Designing a minibinder for the UPF0173 metal-dependent hydrolase TON_1314

A tryptophan followed by two prolines marks one loop of this site on TON_1314, a UPF0173 metal-dependent hydrolase from Thermococcus onnurineus. Neighbouring loops carry histidines, aspartates and glycines. Every structure and change in binding described here comes from computation, not from experiment.

Target sequence: MVKVRFLGHAAFEIVGSKRILIDPFLTGNPAAAAKPEELEADLILITHAHGDHIGDAVEIAKRTGAKIVAMYDIANYLVENNPGITTIGMNYGPTEVDGVKIVQVPAWHSSSDGKYSIGNACGYVIELDGVKIYHAGDTFVFKDMELLNELYGPIDLALLPIGGHFTMGPKEAAKAVELLKPRKVVPMHYNTWPPIAADPEEFKKLVGDKAEVIILKPGEILEL

Starting binder: QRLSRKERRWLRRASAHFRRAIRKALDDGNEFAARMLLDIFRRHLAYSAEGRAIYEEFERLLQ

Structure prediction before any mutation:
């Protein structure tokens, strides 16, 4: 059994034989469902260098000993600025860390520390205890999303941004569902701030019967 | 830009979260975290005159 908890914005906790955090932005997140000191992790995955995705990753890693998985240049940036953390730098493609299969996949988004471009944006397809989860990070929809299903599918759960403005809105994310063909989809990255306001019920209607849309409130758990 | 009532409430609520977080980071001597929080605020909340004024307040805390 794999449990997926939405922590707000794009932050997720995935728990099975290993504890995985993705984009753990909690401190300063008005939608946060946990404090960083409450979380345990074996792995922390970061989709890009923006602070609302890196979030509390360094603090959590220092306390728990979790390994931070990120794009190569982001991983180097983090360890250079925060000595003592353990990072695993990937540059698109598959790996396996502590029995967890991880594929770092493309995403169409910028990645920066607010001044300089740092690495590239990505998403992740992970397999934990036979369960396959896609976290898109921040992205637009793109045809090559169909390869994720073709190579690594069936995808049990897709986590997709729907907020618009900086990422896919509901229309683009519904198209992503057609390409990914996931069993379930959870919308994310919406209503955190006014520029990314979106109606998750509109997204659900657009998806229709193509997948089961599960609208999680921050703090809610989905069992897979 | 001028905010609606709803947008102003969102801004004030979000700003309260950021103020606490930035203060904690500074009290802990964690400049990396404080600057990251400042940049998050700049990107998402400093799009109106009121938001930019709050950003400038936070920026002064780091100087």
């Amino acid at each position: 059994m794999v449990k997926v908890r939405f922590l707000g914005h794009a932050a997720f906790e995935i728990v099975g034989s290993k504890r995985i955090l993705i984009d753990p932005f909690l401190t300063g997140n008005p939608a946060a469902a946990a404090k960083p000191e409450e979380l345990e992790a074996d792995l922390i995955l970061i989709t890009h260098a923006h602070g609302d995705h890196i979030g509390d990753a360094v603090e959590i890693a220092k306390r728990t000993g979790a390994k931070i998985v990120a794009m190569y240049d982001i991983a180097n940036y983090l360890v250079e600025n925060n000595p003592g953390i353990t990072t695993i730098g990937m540059n698109y493609g598959p790996t396996e860390v502590d029995g967890v299969k991880i594929v770092q996949v493309p995403a169409w988004h910028s990645s920066s520390d607010g001044k300089y471009s740092i690495g590239n944006a990505c998403g992740y397809v992970i397999e934990l205890d036979g369960v396959k989860i896609y976290h898109a990070g921040d992205t637009f929809v793109f045809k090559d999303m169909e390869l994720l299903n073709e190579l690594y599918g069936p995808i049990d759960l897709a986590l997709l941004p729907i907020g618009g403005h900086f990422t896919m809105g509901p229309k683009e994310a519904a198209k992503a569902v057609e390409l990914l063909k996931p069993r379930k989809v959870v919308p994310m990255h919406y209503n955190t701030w006014p520029p990314i306001a979106a109606d998750p019920e509109e997204f659900k209607k657009l998806v229709g019967d193509k997948a089961e849309v599960i609208i999680l409130k921050p703090g809610e758990i989905l069992e897979l | 830009q001028r905010l609606s009532r709803k947008e102003r409430r969102w801004l004030r609520r979000a700003s309260a979260h950021f103020r606490r977080a930035i203060r904690k980071a500074l009290d802990d001597g964690n400049e990396f975290a404080a600057r990251m929080l400042l940049d998050i605020f700049r990107r998402h909340l400093a799009y109106s005159a009121e938001g930019r004024a709050i950003y400038e307040e936070f920026e002064r805390l780091l100087q």

Initially, the binder's first helix lies against target Thr27, Gly28, Pro30 and the Trp193 loop, while its second runs from target Tyr77 past Asp52 to Trp193. Each trial mutates the parent sequence, the best design so far, and is compared with it.

1. Q: What do E7I and F18Q in the first helix do alongside F32N and H44S in the second? A: Predicted affinity decreases sharply, and no reliable pose emerges. In the parent sequence, Phe18 meets target Gly28, Phe32 meets target Tyr77, and His44 hydrogen-bonds to target Asp52. Removing these rings probably sacrifices packing, though no single mutation can be blamed.

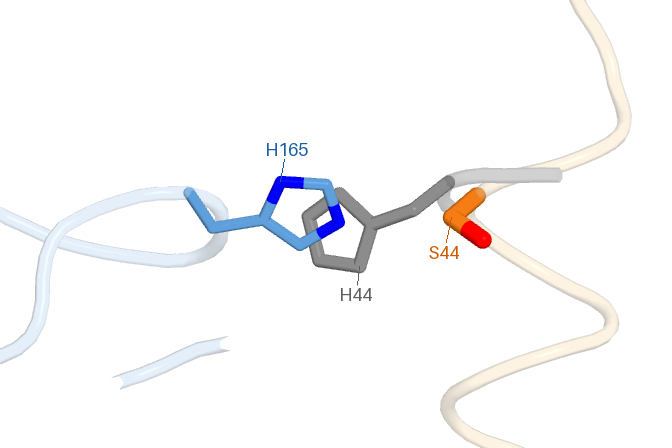
H44S near target His165, with the old binder overlaid on the new pose, the old side chain gray, the new orange and the target blue. Each close-up shows one of several predicted models, with close polar atoms joined by dashes; the text goes by what most predictions agree on, which may be fewer bonds.

2. Q: How do W10R, L37Y and L45V fare? A: The design greatly underperforms in silico and cannot be placed with confidence. Binder Trp10 and Leu45 normally lean on target Trp193, so a charged residue and a shorter one may weaken that hydrophobic contact.

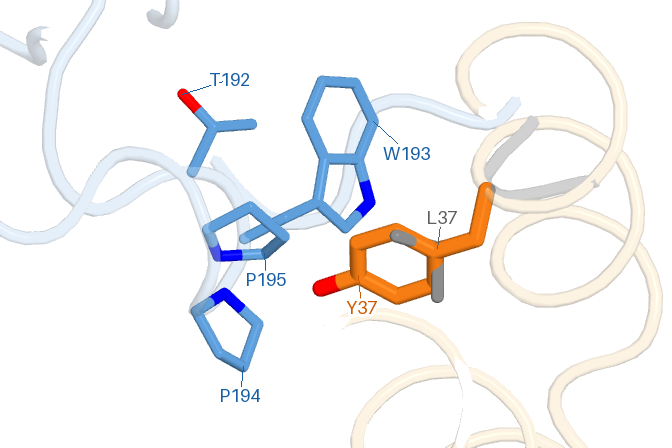
L37Y near target Trp193 and Pro194, with the old binder overlaid on the new pose.

3. Q: What follows from D39H, I40Q and H44V, all in the second helix? A: Predicted binding is greatly reduced, with an uncertain pose. Glutamine puts a polar amide where binder Ile40 touches target Phe25 and Trp193, and valine cannot keep the hydrogen bond to target Asp52. Either could contribute.

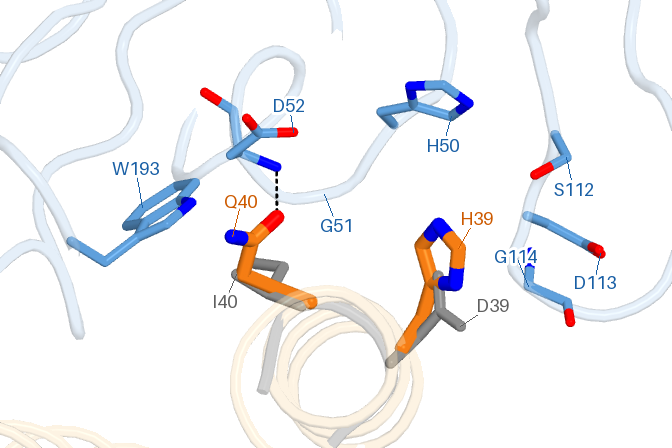
I40Q and D39H with target Gly51, Asp52, Asp113 and Trp193.

4. Q: What about H17M, I40V, H44Y and L45F? A: Predicted affinity increases greatly, and all four mutations enter the parent sequence. Binder Tyr44 keeps the hydrogen bond to target Asp52 and reaches beyond target Phe166 and Trp193 to Ile196. Binder Met17 adds target Asn29, while Val40 and Phe45 keep their predecessors' partners. Fuller hydrophobic packing is a plausible cause, but the credit belongs to the group.

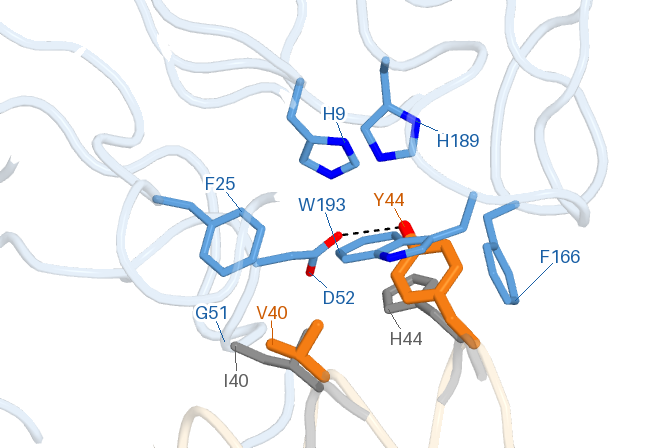
H44Y and I40V with target Phe25, Asp52, Phe166 and Trp193.

5. Q: How does the binder respond to F32R and R43Q? A: The predicted effect is strongly negative. Binder Arg32 hydrogen-bonds to target Tyr77 and Asn81 but loses the phenylalanine's contact with Leu78 and Asn82. Binder Gln43 gives up hydrogen bonds to target His50 and Ser112. The new polar bonds apparently cannot repay these losses.

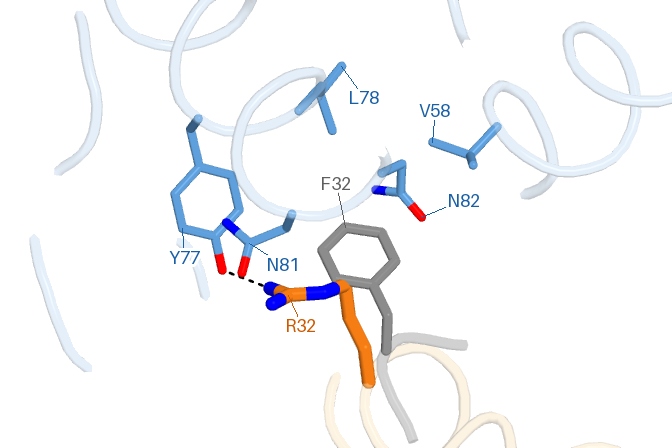
F32R with target Tyr77, Leu78 and Asn81.

6. Q: What happens with R23K, D39S and E57R, one in each helix? A: Predicted binding is essentially unchanged, so the parent sequence stays. Binder positions 23 and 57 make no lasting contact, and position 39 only grazes target Asp113 and Gly114. A new salt bridge from binder Arg35 to target Asp113 brings no evident benefit.

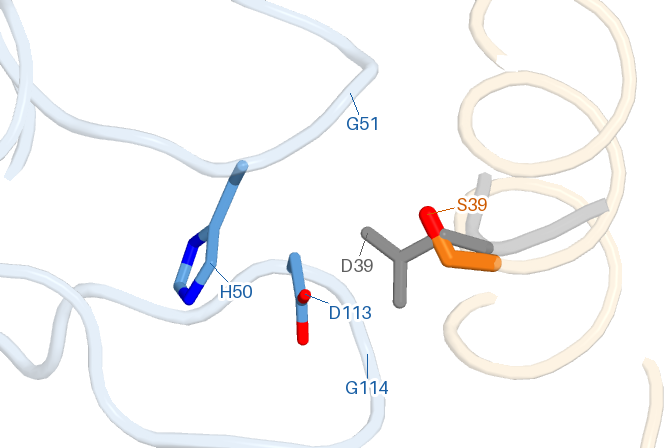
D39S with target Gly51, Asp113 and Gly114.

7. Q: Where do W10M and F32A lead? A: The design is less likely to bind, by the model. Binder Met10 keeps target Pro194 but loses Pro30 and Trp193, and binder Ala32 scarcely reaches target Tyr77. Both mutations remove aromatic surface, so this trial cannot separate their costs.

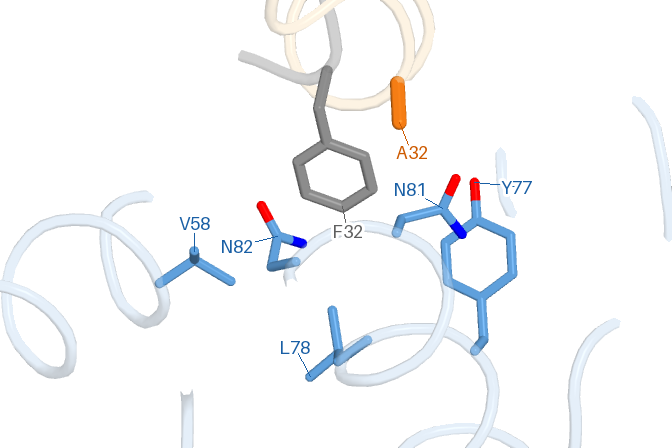
F32A with target Tyr77, Leu78 and Asn82.

8. Q: What is the effect of M36Q, V40I and Y44H? A: Predicted affinity decreases steeply, and the model finds no dependable arrangement. Binder positions 40 and 44 revert to their starting residues, while an amide replaces the methionine lying against target Gly51. The reversions may undo part of the gain from trial 4.

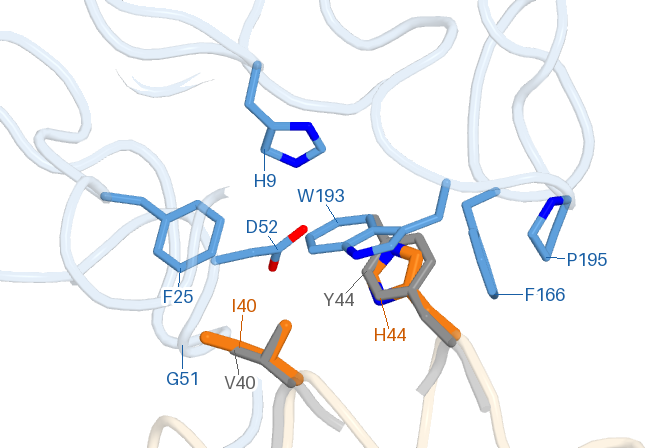
Y44H and V40I with target Phe25, Asp52 and Trp193.

9. Q: How do D28K, D39S and R43K compare? A: Predicted binding is slightly improved, and all three are carried forward. Binder Lys43 trades the arginine's hydrogen bonds to target His50 and Ser112 for salt bridges with Asp52 and Asp138, plus contact with Phe166. Its positive charge suits this acidic spot and may explain the gain, since binder Lys28 and Ser39 make little or no contact.

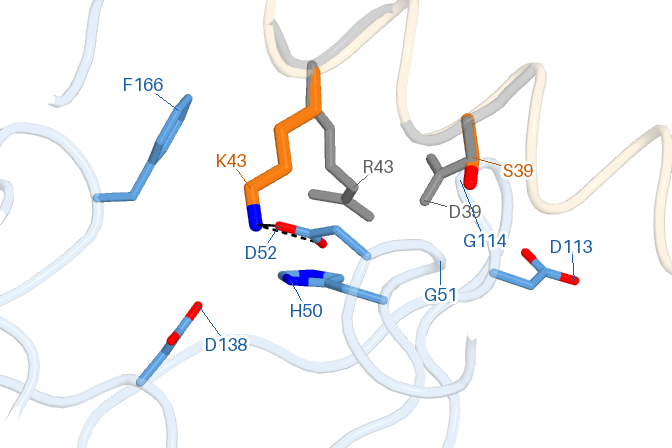
R43K and D39S with target Asp52, Asp113, Asp138 and Phe166.

10. Q: What comes of S39D, K43Y and Y44H? A: This variant underperforms in silico by a wide margin. Binder Tyr43 rests on target His50 and Phe166 without the lysine's salt bridges. Binder His44 hydrogen-bonds to target Asp52 and Trp193 but no longer reaches Ile196, suggesting that hydrogen bonds alone are not enough here.

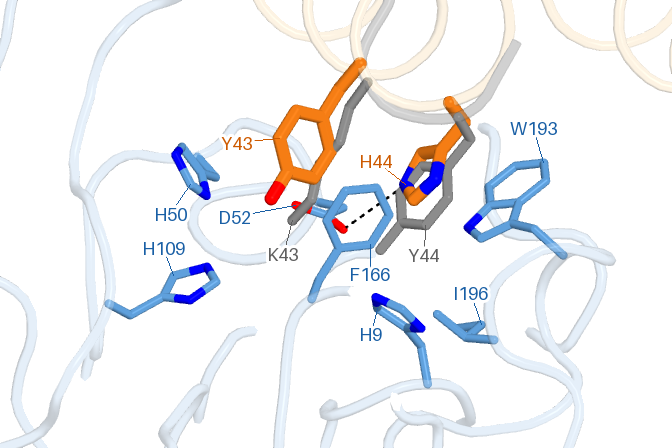
Y44H and K43Y with target His50, Asp52, Trp193 and Ile196.

11. Q: And R19L, V40I and Y44G? A: The predicted effect is large and negative. Binder Leu19 stays off the target, and Ile40 keeps the valine's partners. The likeliest cause is binder Gly44, which has no side chain to bond with target Asp52 or fill the space beside Phe166 and Ile196.

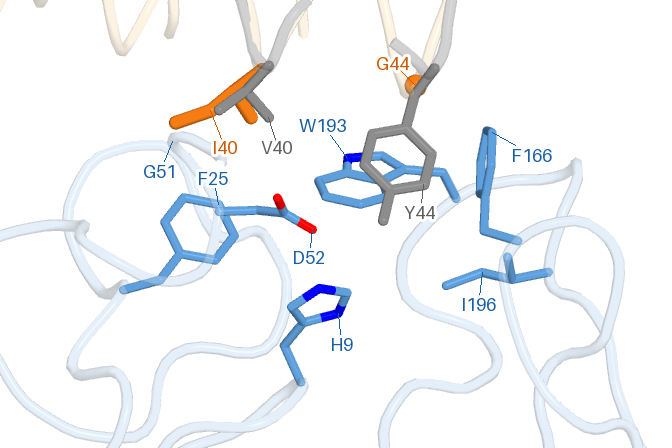
V40I and Y44G with target Asp52, Phe166, Trp193 and Ile196.

12. Q: What do L37Y, V40R, Y44I and F45V do together? A: Predicted binding is much reduced. Binder Arg40 gains a salt bridge with target Asp56 and hydrogen bonds to the target backbone. However, binder Ile44 retains only target Trp193, and binder Val45 loses steady contact. The missing aromatic packing may outweigh the polar gains.

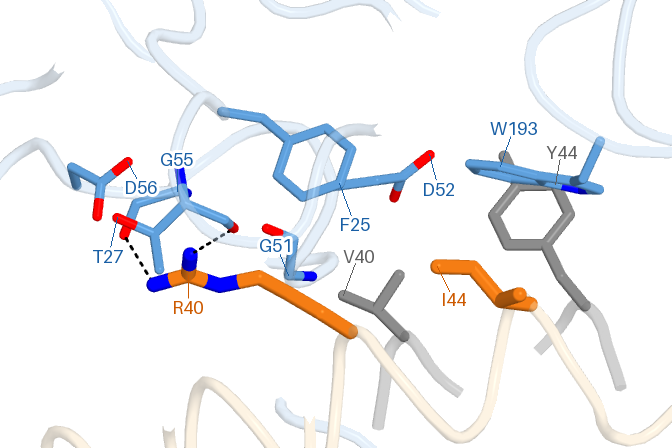
V40R and Y44I with target Gly51, Asp56 and Trp193.

13. Q: How do M17H and K43Q turn out? A: Predicted affinity decreases. Binder His17 loses the methionine's hold on target Gly28 and Pro30. Binder Gln43 still touches target Phe166 but, being neutral, forms no salt bridges. Either loss could matter.

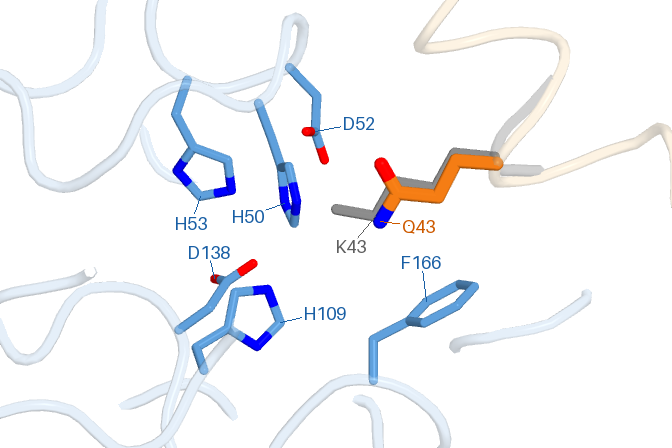
K43Q with target Asp52, Asp138 and Phe166.

14. Q: What if W10H accompanies K43Y? A: The predicted effect is about neutral, and neither is kept. Binder His10 retains target Pro194 but loses Trp193. Binder Tyr43 lies against target His50 and Phe166 and hydrogen-bonds to His109, perhaps offsetting the lost salt bridges. This points toward Y44H as the main liability in trial 10.

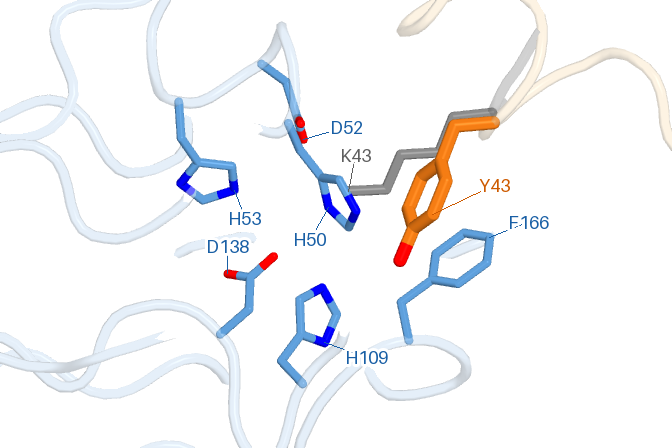
K43Y with target His50, His109 and Phe166.

15. Q: What results from M17Q and F32W? A: Predicted affinity holds roughly steady, and the parent sequence stands. Binder Trp32 covers the phenylalanine's patch, adds target Val58 and hydrogen-bonds to target Tyr77, while binder Gln17 loses target Pro30. A large aromatic seems acceptable at position 32, although opposing effects could be cancelling.

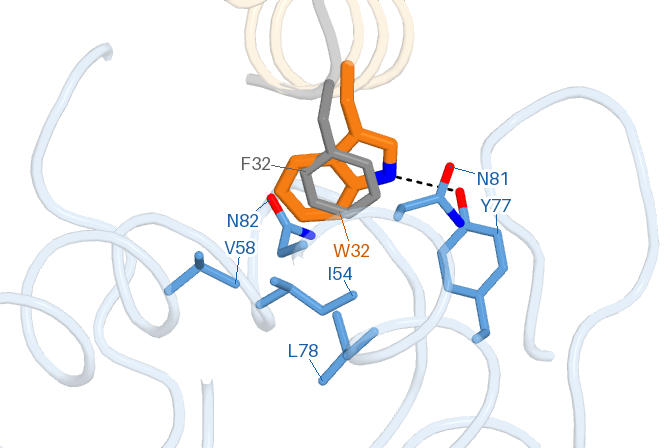
F32W with target Val58, Tyr77 and Leu78.

16. Q: How does the combination W10V, K43Y and Y44F perform? A: Predicted binding is about the same, and the mutations are not adopted. Binder Val10 keeps target Pro194, and binder Tyr43 again meets target His50 and Phe166. Binder Phe44 lacks the hydrogen bond to target Asp52 but preserves the tyrosine's packing, so the ring appears to matter more than its hydroxyl.

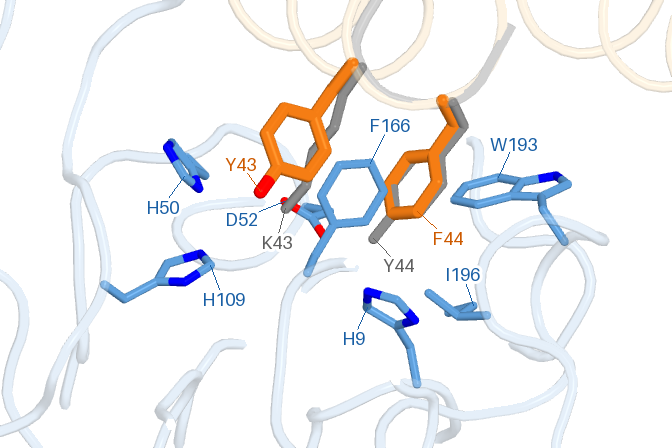
Y44F and K43Y with target Asp52, Phe166, Trp193 and Ile196.

17. Q: What about F32H with the loop mutations N30Y and Y47V? A: By the model, the design is far less likely to bind. Binder His32 hydrogen-bonds to target Tyr77 but loses Leu78 and Asn82, as arginine does. Binder Tyr30 forfeits a hydrogen bond to target Glu59, and binder Val47 loses a glancing contact with target Pro195. Poorer coverage by position 32 is again a plausible contributor.

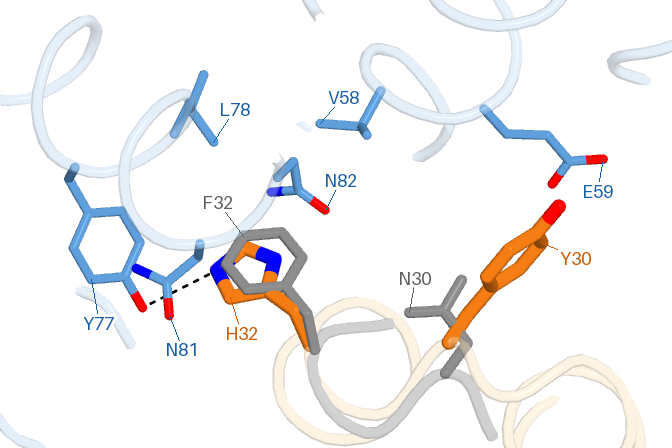
F32H and N30Y with target Glu59, Tyr77 and Asn81.

18. Q: What happens with R2P, near the amino terminus, and W10S? A: The design outperforms the parent sequence in silico, and both mutations are kept. Binder Pro2 has no stable partner, and Ser10 keeps target Pro194 while losing Trp193. Elsewhere, binder Glu7 and Tyr47 settle onto target Pro194 and Pro195, and binder Tyr44 hydrogen-bonds to target His189. The binder may sit a little differently, but contacts at the mutated positions do not explain the gain.

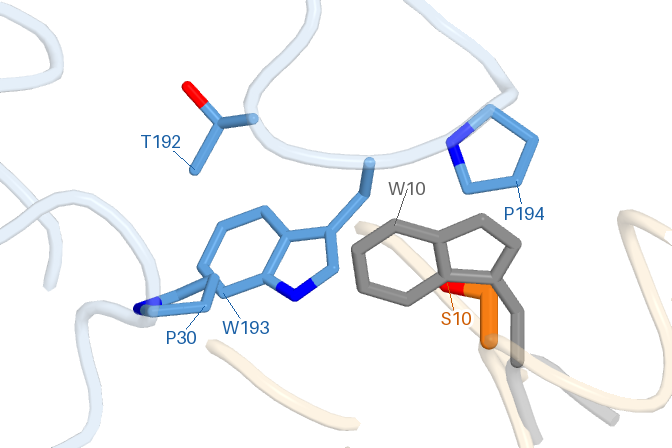
W10S with target Pro30, Trp193 and Pro194.

The best design comes from trial 18, with predicted binding greatly improved over the start. It carries R2P, W10S, H17M, D28K, D39S, I40V, R43K, H44Y and L45F.

Final binder: QPLSRKERRSLRRASAMFRRAIRKALDKGNEFAARMLLSVFRKYFAYSAEGRAIYEEFERLLQ

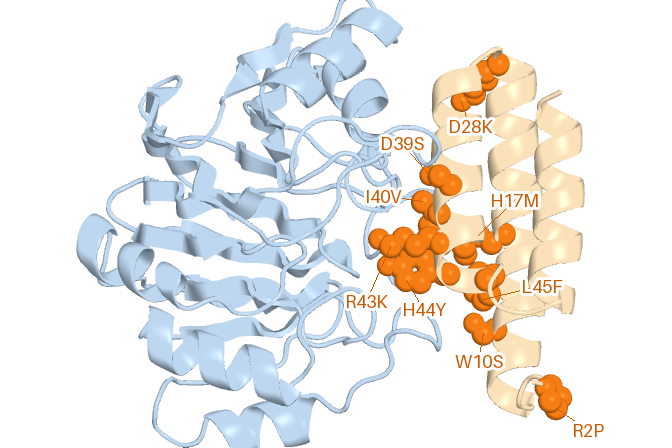
The final complex, with the target pale blue, the binder pale orange and side chains that differ from the start as orange spheres.

The predictions favor two aromatic anchors on the binder's second helix, though every trial combines mutations and individual roles are inferred. Position 44 suits tyrosine or phenylalanine, set against target Asp52, Phe166, Trp193 and Ile196. Position 32 suits phenylalanine or tryptophan, spread over target Tyr77, Leu78, Asn81 and Asn82.

Around these anchors, the favored binder places Val40 and Phe45 against target Trp193, and Met17 against target Gly28 and Pro30. Binder Lys43 pairs with target Asp52 and Asp138, with tyrosine a tolerated alternative, while position 10 needs no large ring. The predictions argue against glutamine at binder position 43, polar side chains at 40, and especially histidine or non-aromatic residues at 32 and 44, even when they offer new hydrogen bonds.